# Side-chain substitutions at a nanobody interface

The target was a bacteriocin immunity protein from Lactobacillales.

Target sequence: MSRSEKAKAMMDQISRAYGDREVKRYPEVQKLLLENAQLLEKTEDCGLVATKICKGLALFALAHQPDFPKALGELHNQLKKEATKYDATALATILLPMWF

Starting nanobody sequence: EVQLLESGGGLVQPGGSLRLSCAASGFIGDDELMSWVRQAPGKGPEWVSGIYWDADLTYYARSVKGRFTISRDNSKNTLYLQMNSLRAEDTAVYYCARIRVEYPPGYVIWRILYRGQGTLVTVSS

The predicted pose of the binder on its target:
């Protein structure tokens, strides 16, 4: 999948969550999603955007137990592969010089 | 493997303050969700506050919001919890922990991946 194709697919995933009726009840999540959709549009950096969204959702989920919209759990699960790959790559890059 | 050591607990009167510290040995990754979790006698663990190691993004349980502040000092590899306006219901063993949030269908749950041995906070007259 090309960078542009990945970014378009991720934008669709973010937009679907943004439009969810239960998600609309939480202005802070609406802001998180909108800001990162704008960042995705400008940069097409799926790894960075997925990381920022997944981190924000995890903290939101902890602070708002048990009232967590299902659509946000779906979004996290859709994005986590990109977030894990991005974070793992960044950590490996930082650590490799220390291991040689 | 990271080892965590909590300190700063003790006996304090209602309305008082305490500052907990968590010294970490070993590397904490930028994407790790570090948290304070407390457990009162006879109750299950309660998530108190969390922070991602590489960011200033912090969140608090409703029961402590406005009274507690989580922070970190990367140069000392240390996590802190400033606790103000303490109440009797804050009495618990406080743990520094790495948390993972999981999203099974229809639910959100969290679990402790690793934690220290804890530090006791007793709030009593």
């Amino acid at each position: 999948m090309s960078r542009s194709e990945k970014a378009k697919a991720m934008m669709d995933q973010i937009s679907r969550a943004y439009g969810d009726r239960e998600v609309k009840r939480y202005p802070e999540v609406q802001k998180l999603l909108l800001e990162n959709a704008q960042l995705l549009e400008k940069t097409e950096d799926c790894g960075l955007v997925a990381t920022k969204i997944c981190k924000g959702l995890a903290l939101f989920a902890l602070a708002h137990q048990p009232d967590f919209p299902k659509a946000l759990g779906e979004l996290h699960n859709q994005l986590k592969k990109e977030a894990t790959k991005y974070d793992a790559t960044a950590l490996a890059t930082i650590l490799l010089p220390m291991w040689f | 493997e990271v080892q965590l050591l909590e300190s700063g607990g003790g006996l304090v009167q209602p309305g008082g303050s305490l500052r907990l510290s968590c010294a970490a040995s070993g590397f904490i990754g930028d994407d790790e969700l570090m948290s304070w979790v407390r457990q009162a006698p006879g109750k299950g663990p309660e998530w108190v506050s969390g922070i991602y190691w590489d960011a200033d993004l912090t969140y608090y349980a409703r029961s402590v919001k406005g009274r507690f502040t989580i922070s970190r000092d990367n140069s000392k590899n240390t996590l802190y919890l400033q606790m103000n306006s303490l109440r009797a219901e804050d009495t618990a063993v406080y743990y520094c922990a790495r948390i993972r949030v999981e999203y099974p269908p229809g639910y959100v749950i969290w679990r402790i991946l690793y934690r220290g041995q804890g530090t006791l906070v007793t709030v009593s007259s």

All structures and effects on binding reported here were computed, not measured.

## Side chains in the three binding loops

Per the model, the first candidate, D30G (numbered sequentially along the chain, not by an antibody scheme), probably did not alter affinity. Asp30, in CDR1, only grazed target Lys55, and glycine did the same. The carboxylate apparently contributed little in this setting, and the starting design remained the incumbent, the best design so far and the basis of the next candidate.

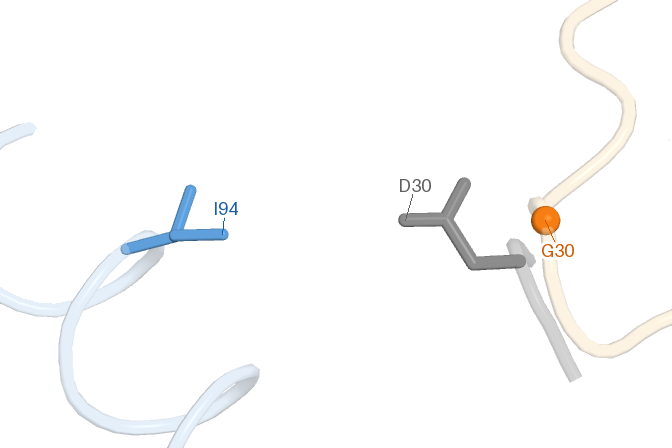
D30G near target Ile94, with the old side chain in gray, the new one in orange and target residues in blue. These views use one predicted model apiece and draw its polar contacts as dashes; the text goes by what most predictions agree on, which may be fewer bonds.

The predicted effect of L57V, in CDR2, was neutral for binding. Binder Leu57 had packed against target Leu59, which the shorter valine scarcely reached. That hydrophobic contact therefore seemed dispensable, and the incumbent stood.

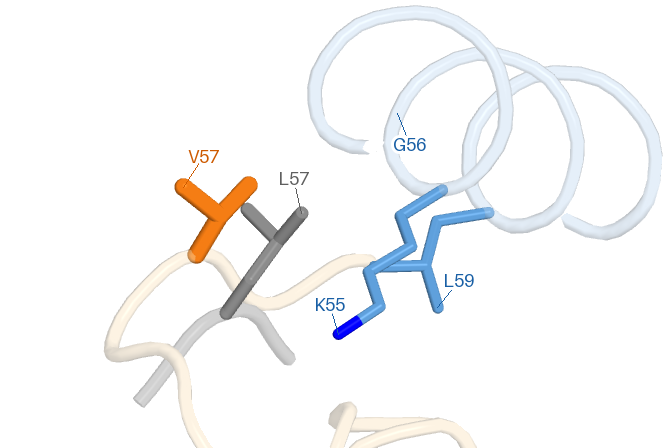
L57V with target Lys55, Gly56 and Leu59.

Against the target, the D30L form was predicted to perform on a par with the incumbent. Whereas Asp30 had brushed target Lys55, leucine found no lasting partner. The pose shifted, and binder Asp31 no longer lay near the like-charged target Asp87, but this brought no net benefit and the substitution was not kept.

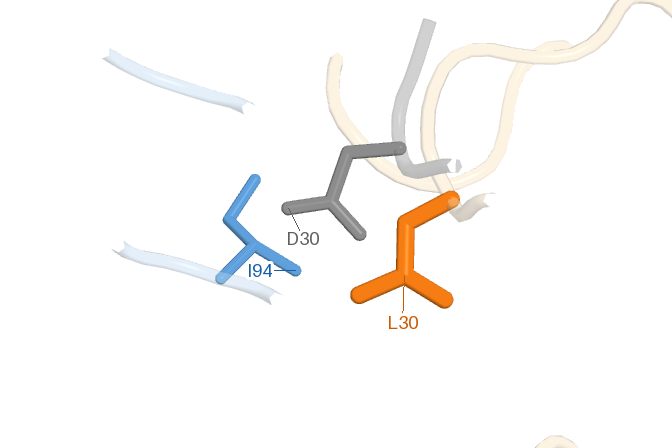
D30L with target Ile94.

The Y103N variant, altered in CDR3, was modelled as no different from the incumbent in binding. The tyrosine had rested against target Phe68 and His76, while the small, polar asparagine made only glancing contact with target Asn77. The binder also moved, bringing its Asp31 against target Lys85, which may have offset the lost aromatic packing. Tyr103 was retained.

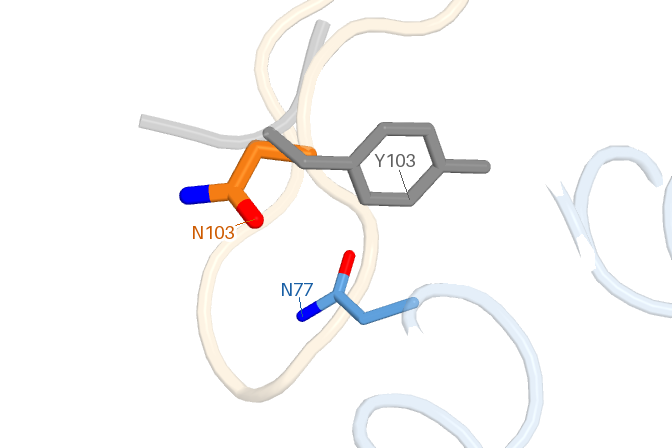
Y103N with target Asn77, the old binder superimposed on the new pose.

## The surface around target Leu59 and Leu62

Computed binding strength for the G50I variant was far lower than for the incumbent. Gly50, in CDR2, lay in faint contact with target Leu59, and with isoleucine there the binder could not be placed reliably. A glycine with little contact can still matter by leaving room, and a branched side chain plausibly crowded this part of the interface.

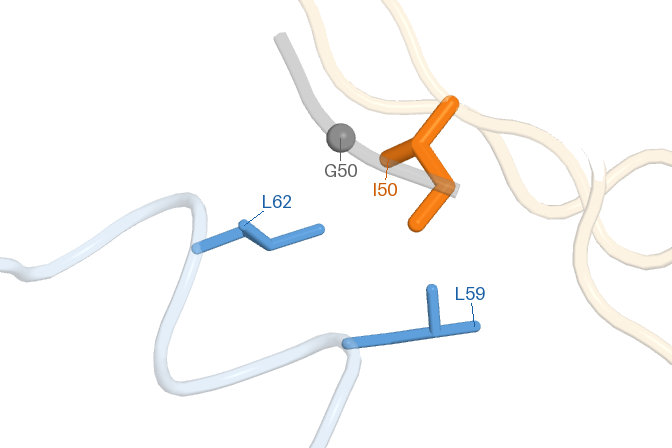
G50I with target Leu59 and Leu62.

According to the model, V101D probably lowered affinity sharply. Val101, in CDR3, had packed against Ala58 and Leu62 on a target helix, whereas the aspartate variant had no dependable binding pose. The likely cause was the cost of stripping water from a carboxylate and setting it against nonpolar side chains that could not compensate its charge.

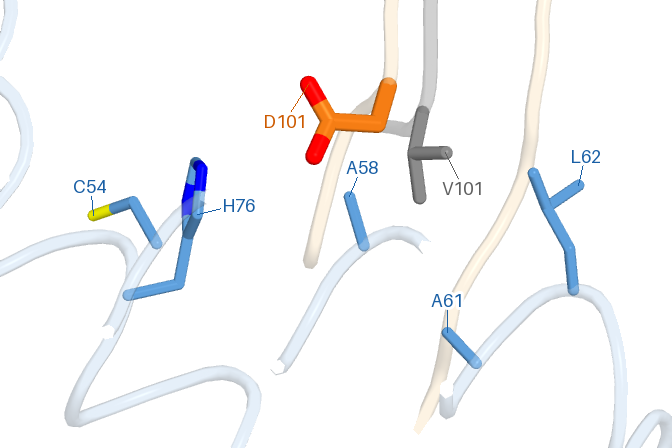
V101D with target Cys54, Ala58, Ala61, Leu62 and His76.

The predicted effect of I99Y, also in CDR3, was strongly unfavorable for binding. Ile99 had supplied aliphatic packing against target Leu62. No trustworthy arrangement emerged with tyrosine, so its contacts were unknown, but its long, rigid ring and polar hydroxyl may have fitted poorly where isoleucine had sat.

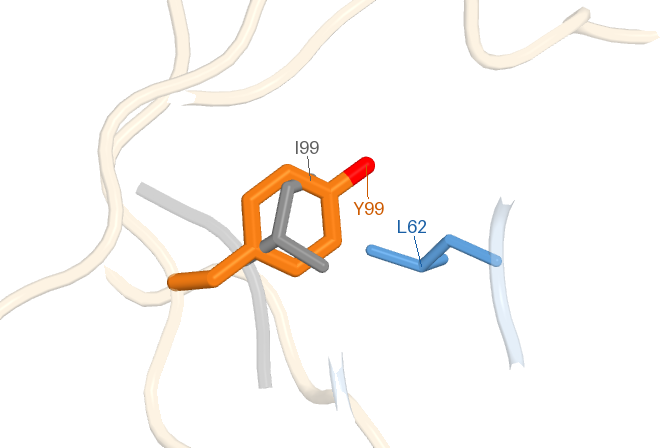
I99Y with target Leu62.

The Y52D form was expected to perform about as well as the incumbent. In CDR2, Tyr52 had lain against target Lys55 and Leu59, while aspartate only skimmed these and target Lys52 and Gly56. As the pose shifted, binder Leu33 gained packing against target Lys55, binder Leu57 lost its packing against target Leu59, and binder Asp31 moved away from target Asp87. Gains and losses may have balanced, with the nearby lysines making an acid tolerable. The incumbent was unchanged.

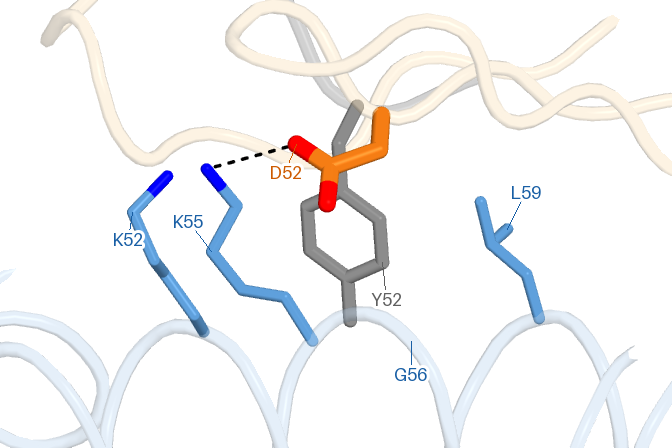
Y52D with target Lys52, Lys55, Gly56 and Leu59, the old binder superimposed on the new pose.

Modelled binding strength for the G50E variant seemed lower than for the incumbent. The light contact of Gly50 with target Leu59 gave way to a complex too uncertain to interpret. Glutamate added both volume and charge near a hydrophobic residue, although it cost less than isoleucine, perhaps because an unbranched chain can bend aside.

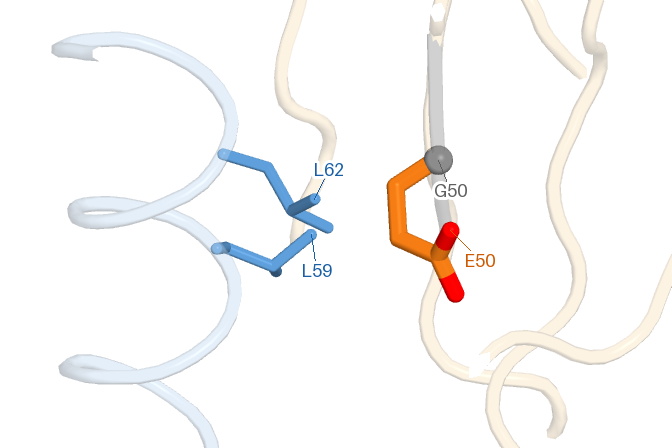
G50E with target Leu59 and Leu62.

Per the model, D31N/G50I probably reduced affinity greatly. Asparagine removed the CDR1 charge that had lain close to target Asp87, but isoleucine again replaced the glycine beside target Leu59, and the binder's position was unresolved. Because G50I alone had caused a large loss, this candidate revealed little about D31N.

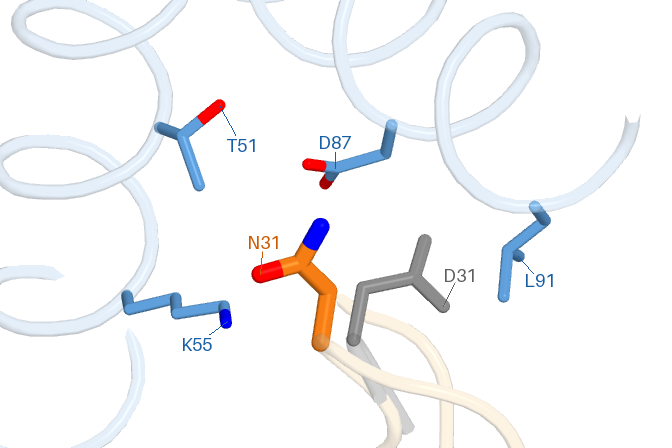
D31N, from D31N/G50I, with target Thr51, Lys55, Asp87 and Leu91.

The computed effect of G50K was strongly unfavorable for binding. With lysine replacing the glycine next to target Leu59, no credible pose was obtained, so flexibility alone did not make a side chain acceptable. Hydrophobic, acidic and basic residues had now all fared poorly here, which pointed to a lack of space more than to any particular chemistry.

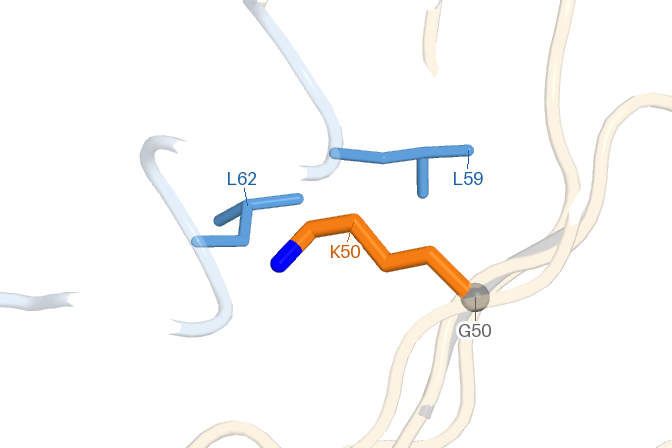
G50K with target Leu59 and Leu62.

Against the target, the G50L/V101W form was predicted to perform far worse than the incumbent. It enlarged both the glycine near target Leu59 and the valine on target Ala58 and Leu62, and the resulting complex was poorly defined. Crowding at either site was plausible, but neither substitution was tested alone, so the loss could not be apportioned.

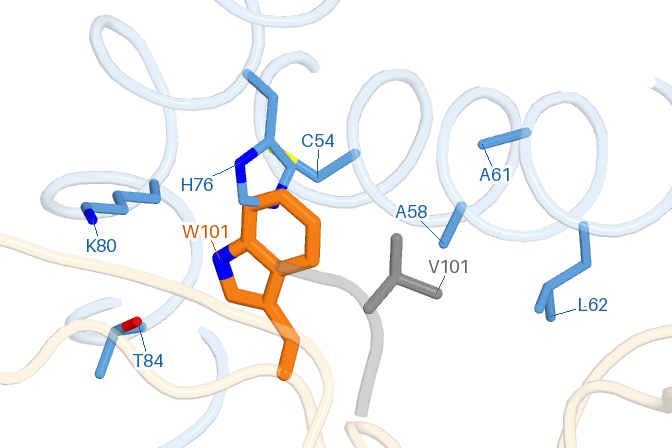
V101W, from G50L/V101W, with target residues including Ala58, Ala61, Leu62 and His76.

The V101F variant was modelled as a weaker binder than the incumbent. Phenylalanine preserved the nonpolar character of the valine that had met target Ala58 and Leu62, yet it yielded no reliable placement. The penalty was smaller than with aspartate, suggesting that the site required both hydrophobicity and compactness. The starting design was still the incumbent.

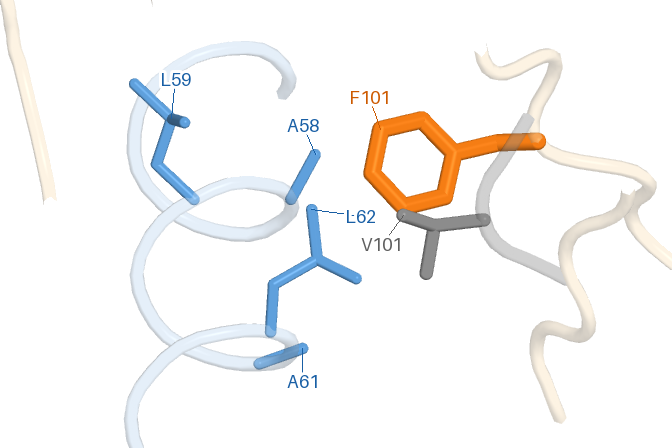
V101F with target Ala58, Leu59, Ala61 and Leu62.

## The target's C-terminal segment

Predicted binding strength for the D31E/R100Q variant was higher than for the incumbent. Asp31 had sat near the like charge of target Asp87, whereas Glu31, in a shifted pose, packed along the target loop at Lys85, Tyr86 and Asp87. In CDR3, Arg100 had lacked a consistent partner, while Gln100 lightly touched target Asp87 and Thr93. Binder Tyr52 also gained packing against target Ala58.

Glutamate kept the negative charge, so any benefit at position 31 presumably came from its longer reach. Neither substitution was isolated, however, and neither could be given the credit. Both were carried forward in the new incumbent.

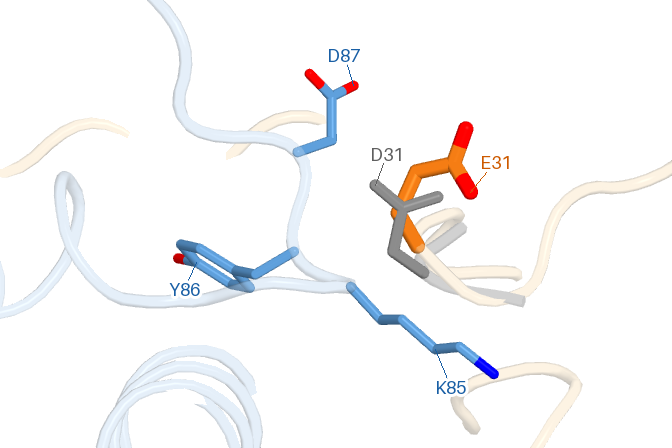
D31E, from D31E/R100Q, with target Lys85, Tyr86 and Asp87, the old binder superimposed on the new pose.

Per the model, E102S probably raised affinity for the target. Glu102, in CDR3, had made only marginal contact with target Thr93, while serine settled against target Trp99. Binder Ile109 now also packed against Trp99, and binder Trp110 engaged target Phe100 through both packing and a hydrogen bond between their backbones. In exchange, binder Tyr52 and Val108 lost their packing against target Ala58 and Phe68, respectively.

Replacing a long, charged side chain with a small, neutral one may have allowed the target's hydrophobic tail to lie against CDR3, which would explain why the new contacts extended beyond the substituted residue. This candidate became the incumbent.

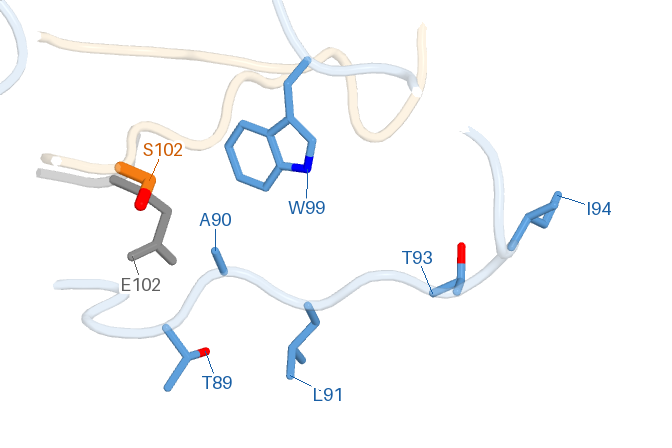
E102S with target Thr89, Ala90, Leu91, Thr93, Ile94 and Trp99.

## The target's helical face

The predicted effect of Y103F was favorable for binding. Tyr103 had packed against target Phe68 and His76 and formed a hydrogen bond to the backbone of target Ala58. Phenylalanine gave up that bond but packed among target Ala58, Ala61, Phe68, Gly73 and His76, with a backbone hydrogen bond to target Asn77. Binder Val101 regained packing against target Ala58 and added a backbone hydrogen bond to target Thr89, while binder Trp110 lost its hydrogen bond to target Gln65.

Without the hydroxyl, the ring apparently seated more fully in a largely nonpolar pocket. This reading also fitted the neutral result of Y103N in the earlier background, since an imperfectly seated tyrosine would have been cheap to lose. Y103F joined the substitutions in the incumbent.

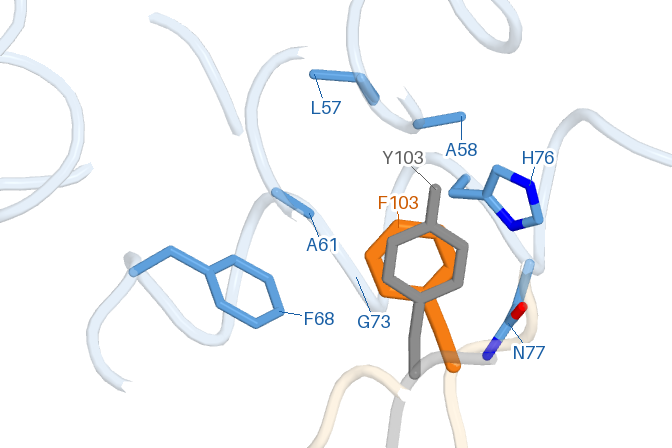
Y103F with target residues including Ala58, Ala61, Phe68, Gly73, His76 and Asn77.

The L57E form was computed to perform on a par with the incumbent. By this stage binder Leu57 only brushed target Gly56 and Leu59, and glutamate kept a slight contact with the latter. Together with L57V, this suggested a peripheral position, exposed enough to accept a charge. The substitution was not adopted.

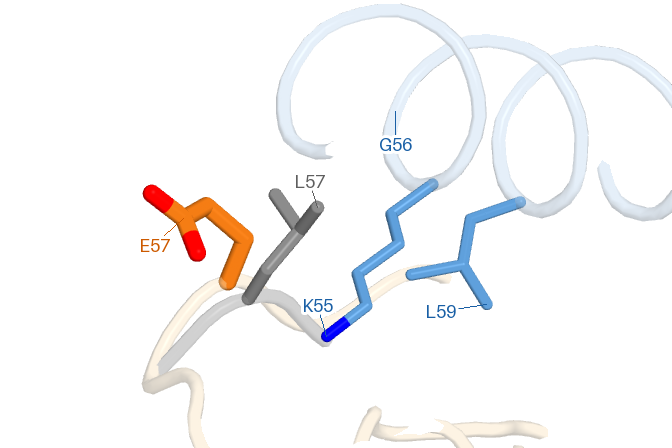
L57E with target Lys55, Gly56 and Leu59.

## The interface as a whole

The best design overall was D31E/R100Q/E102S/Y103F. It was predicted to bind far better than the starting nanobody, and its interface was modelled with confidence.

Final sequence: EVQLLESGGGLVQPGGSLRLSCAASGFIGDEELMSWVRQAPGKGPEWVSGIYWDADLTYYARSVKGRFTISRDNSKNTLYLQMNSLRAEDTAVYYCARIQVSFPPGYVIWRILYRGQGTLVTVSS

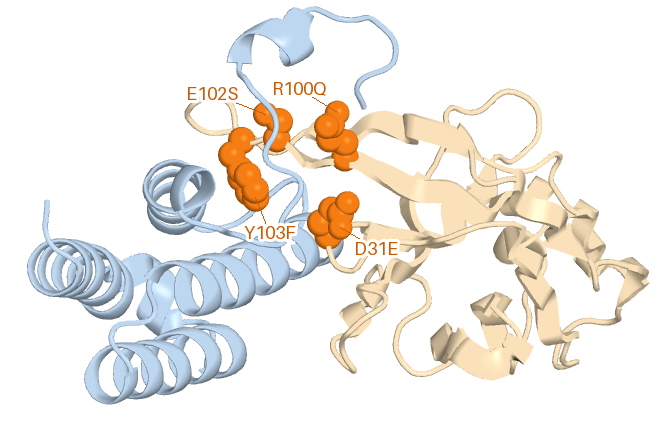
The final complex, with the target in pale blue, the binder in pale orange and the side chains changed by D31E/R100Q/E102S/Y103F as orange spheres.

The predictions favored a close, nonpolar fit over the target helix spanning Ala58 to Ala63, supplied by binder Leu33, Trp47, Tyr59, Val101, Val108 and Trp110. Among the residues tried, glycine was preferred at binder position 50, isoleucine at 99, the compact valine at 101 and a ring without a hydroxyl at 103. A small, neutral residue at 102 was favored alongside target Trp99, where binder Ile109 and Arg111 also packed, while binder Pro45 and Trp110 met target Phe100.

Polar contacts bordered this core. Glu31 and Gln100 were favored as a pair, the former lying against target Lys85 and Tyr86 and the latter hydrogen bonding to target Asp87. Binder Asp30, Asp54 and Arg98 formed salt bridges with target Lys85, Lys55 and Asp87, respectively, although the worth of these bridges was not tested in the final design. Binder positions 30, 52 and 57 had tolerated change without benefit where they were examined. What the predictions argued against most was adding a side chain at position 50, placing a bulky aromatic ring at 99 or 101, and introducing a negative charge at 101, facing target Leu62.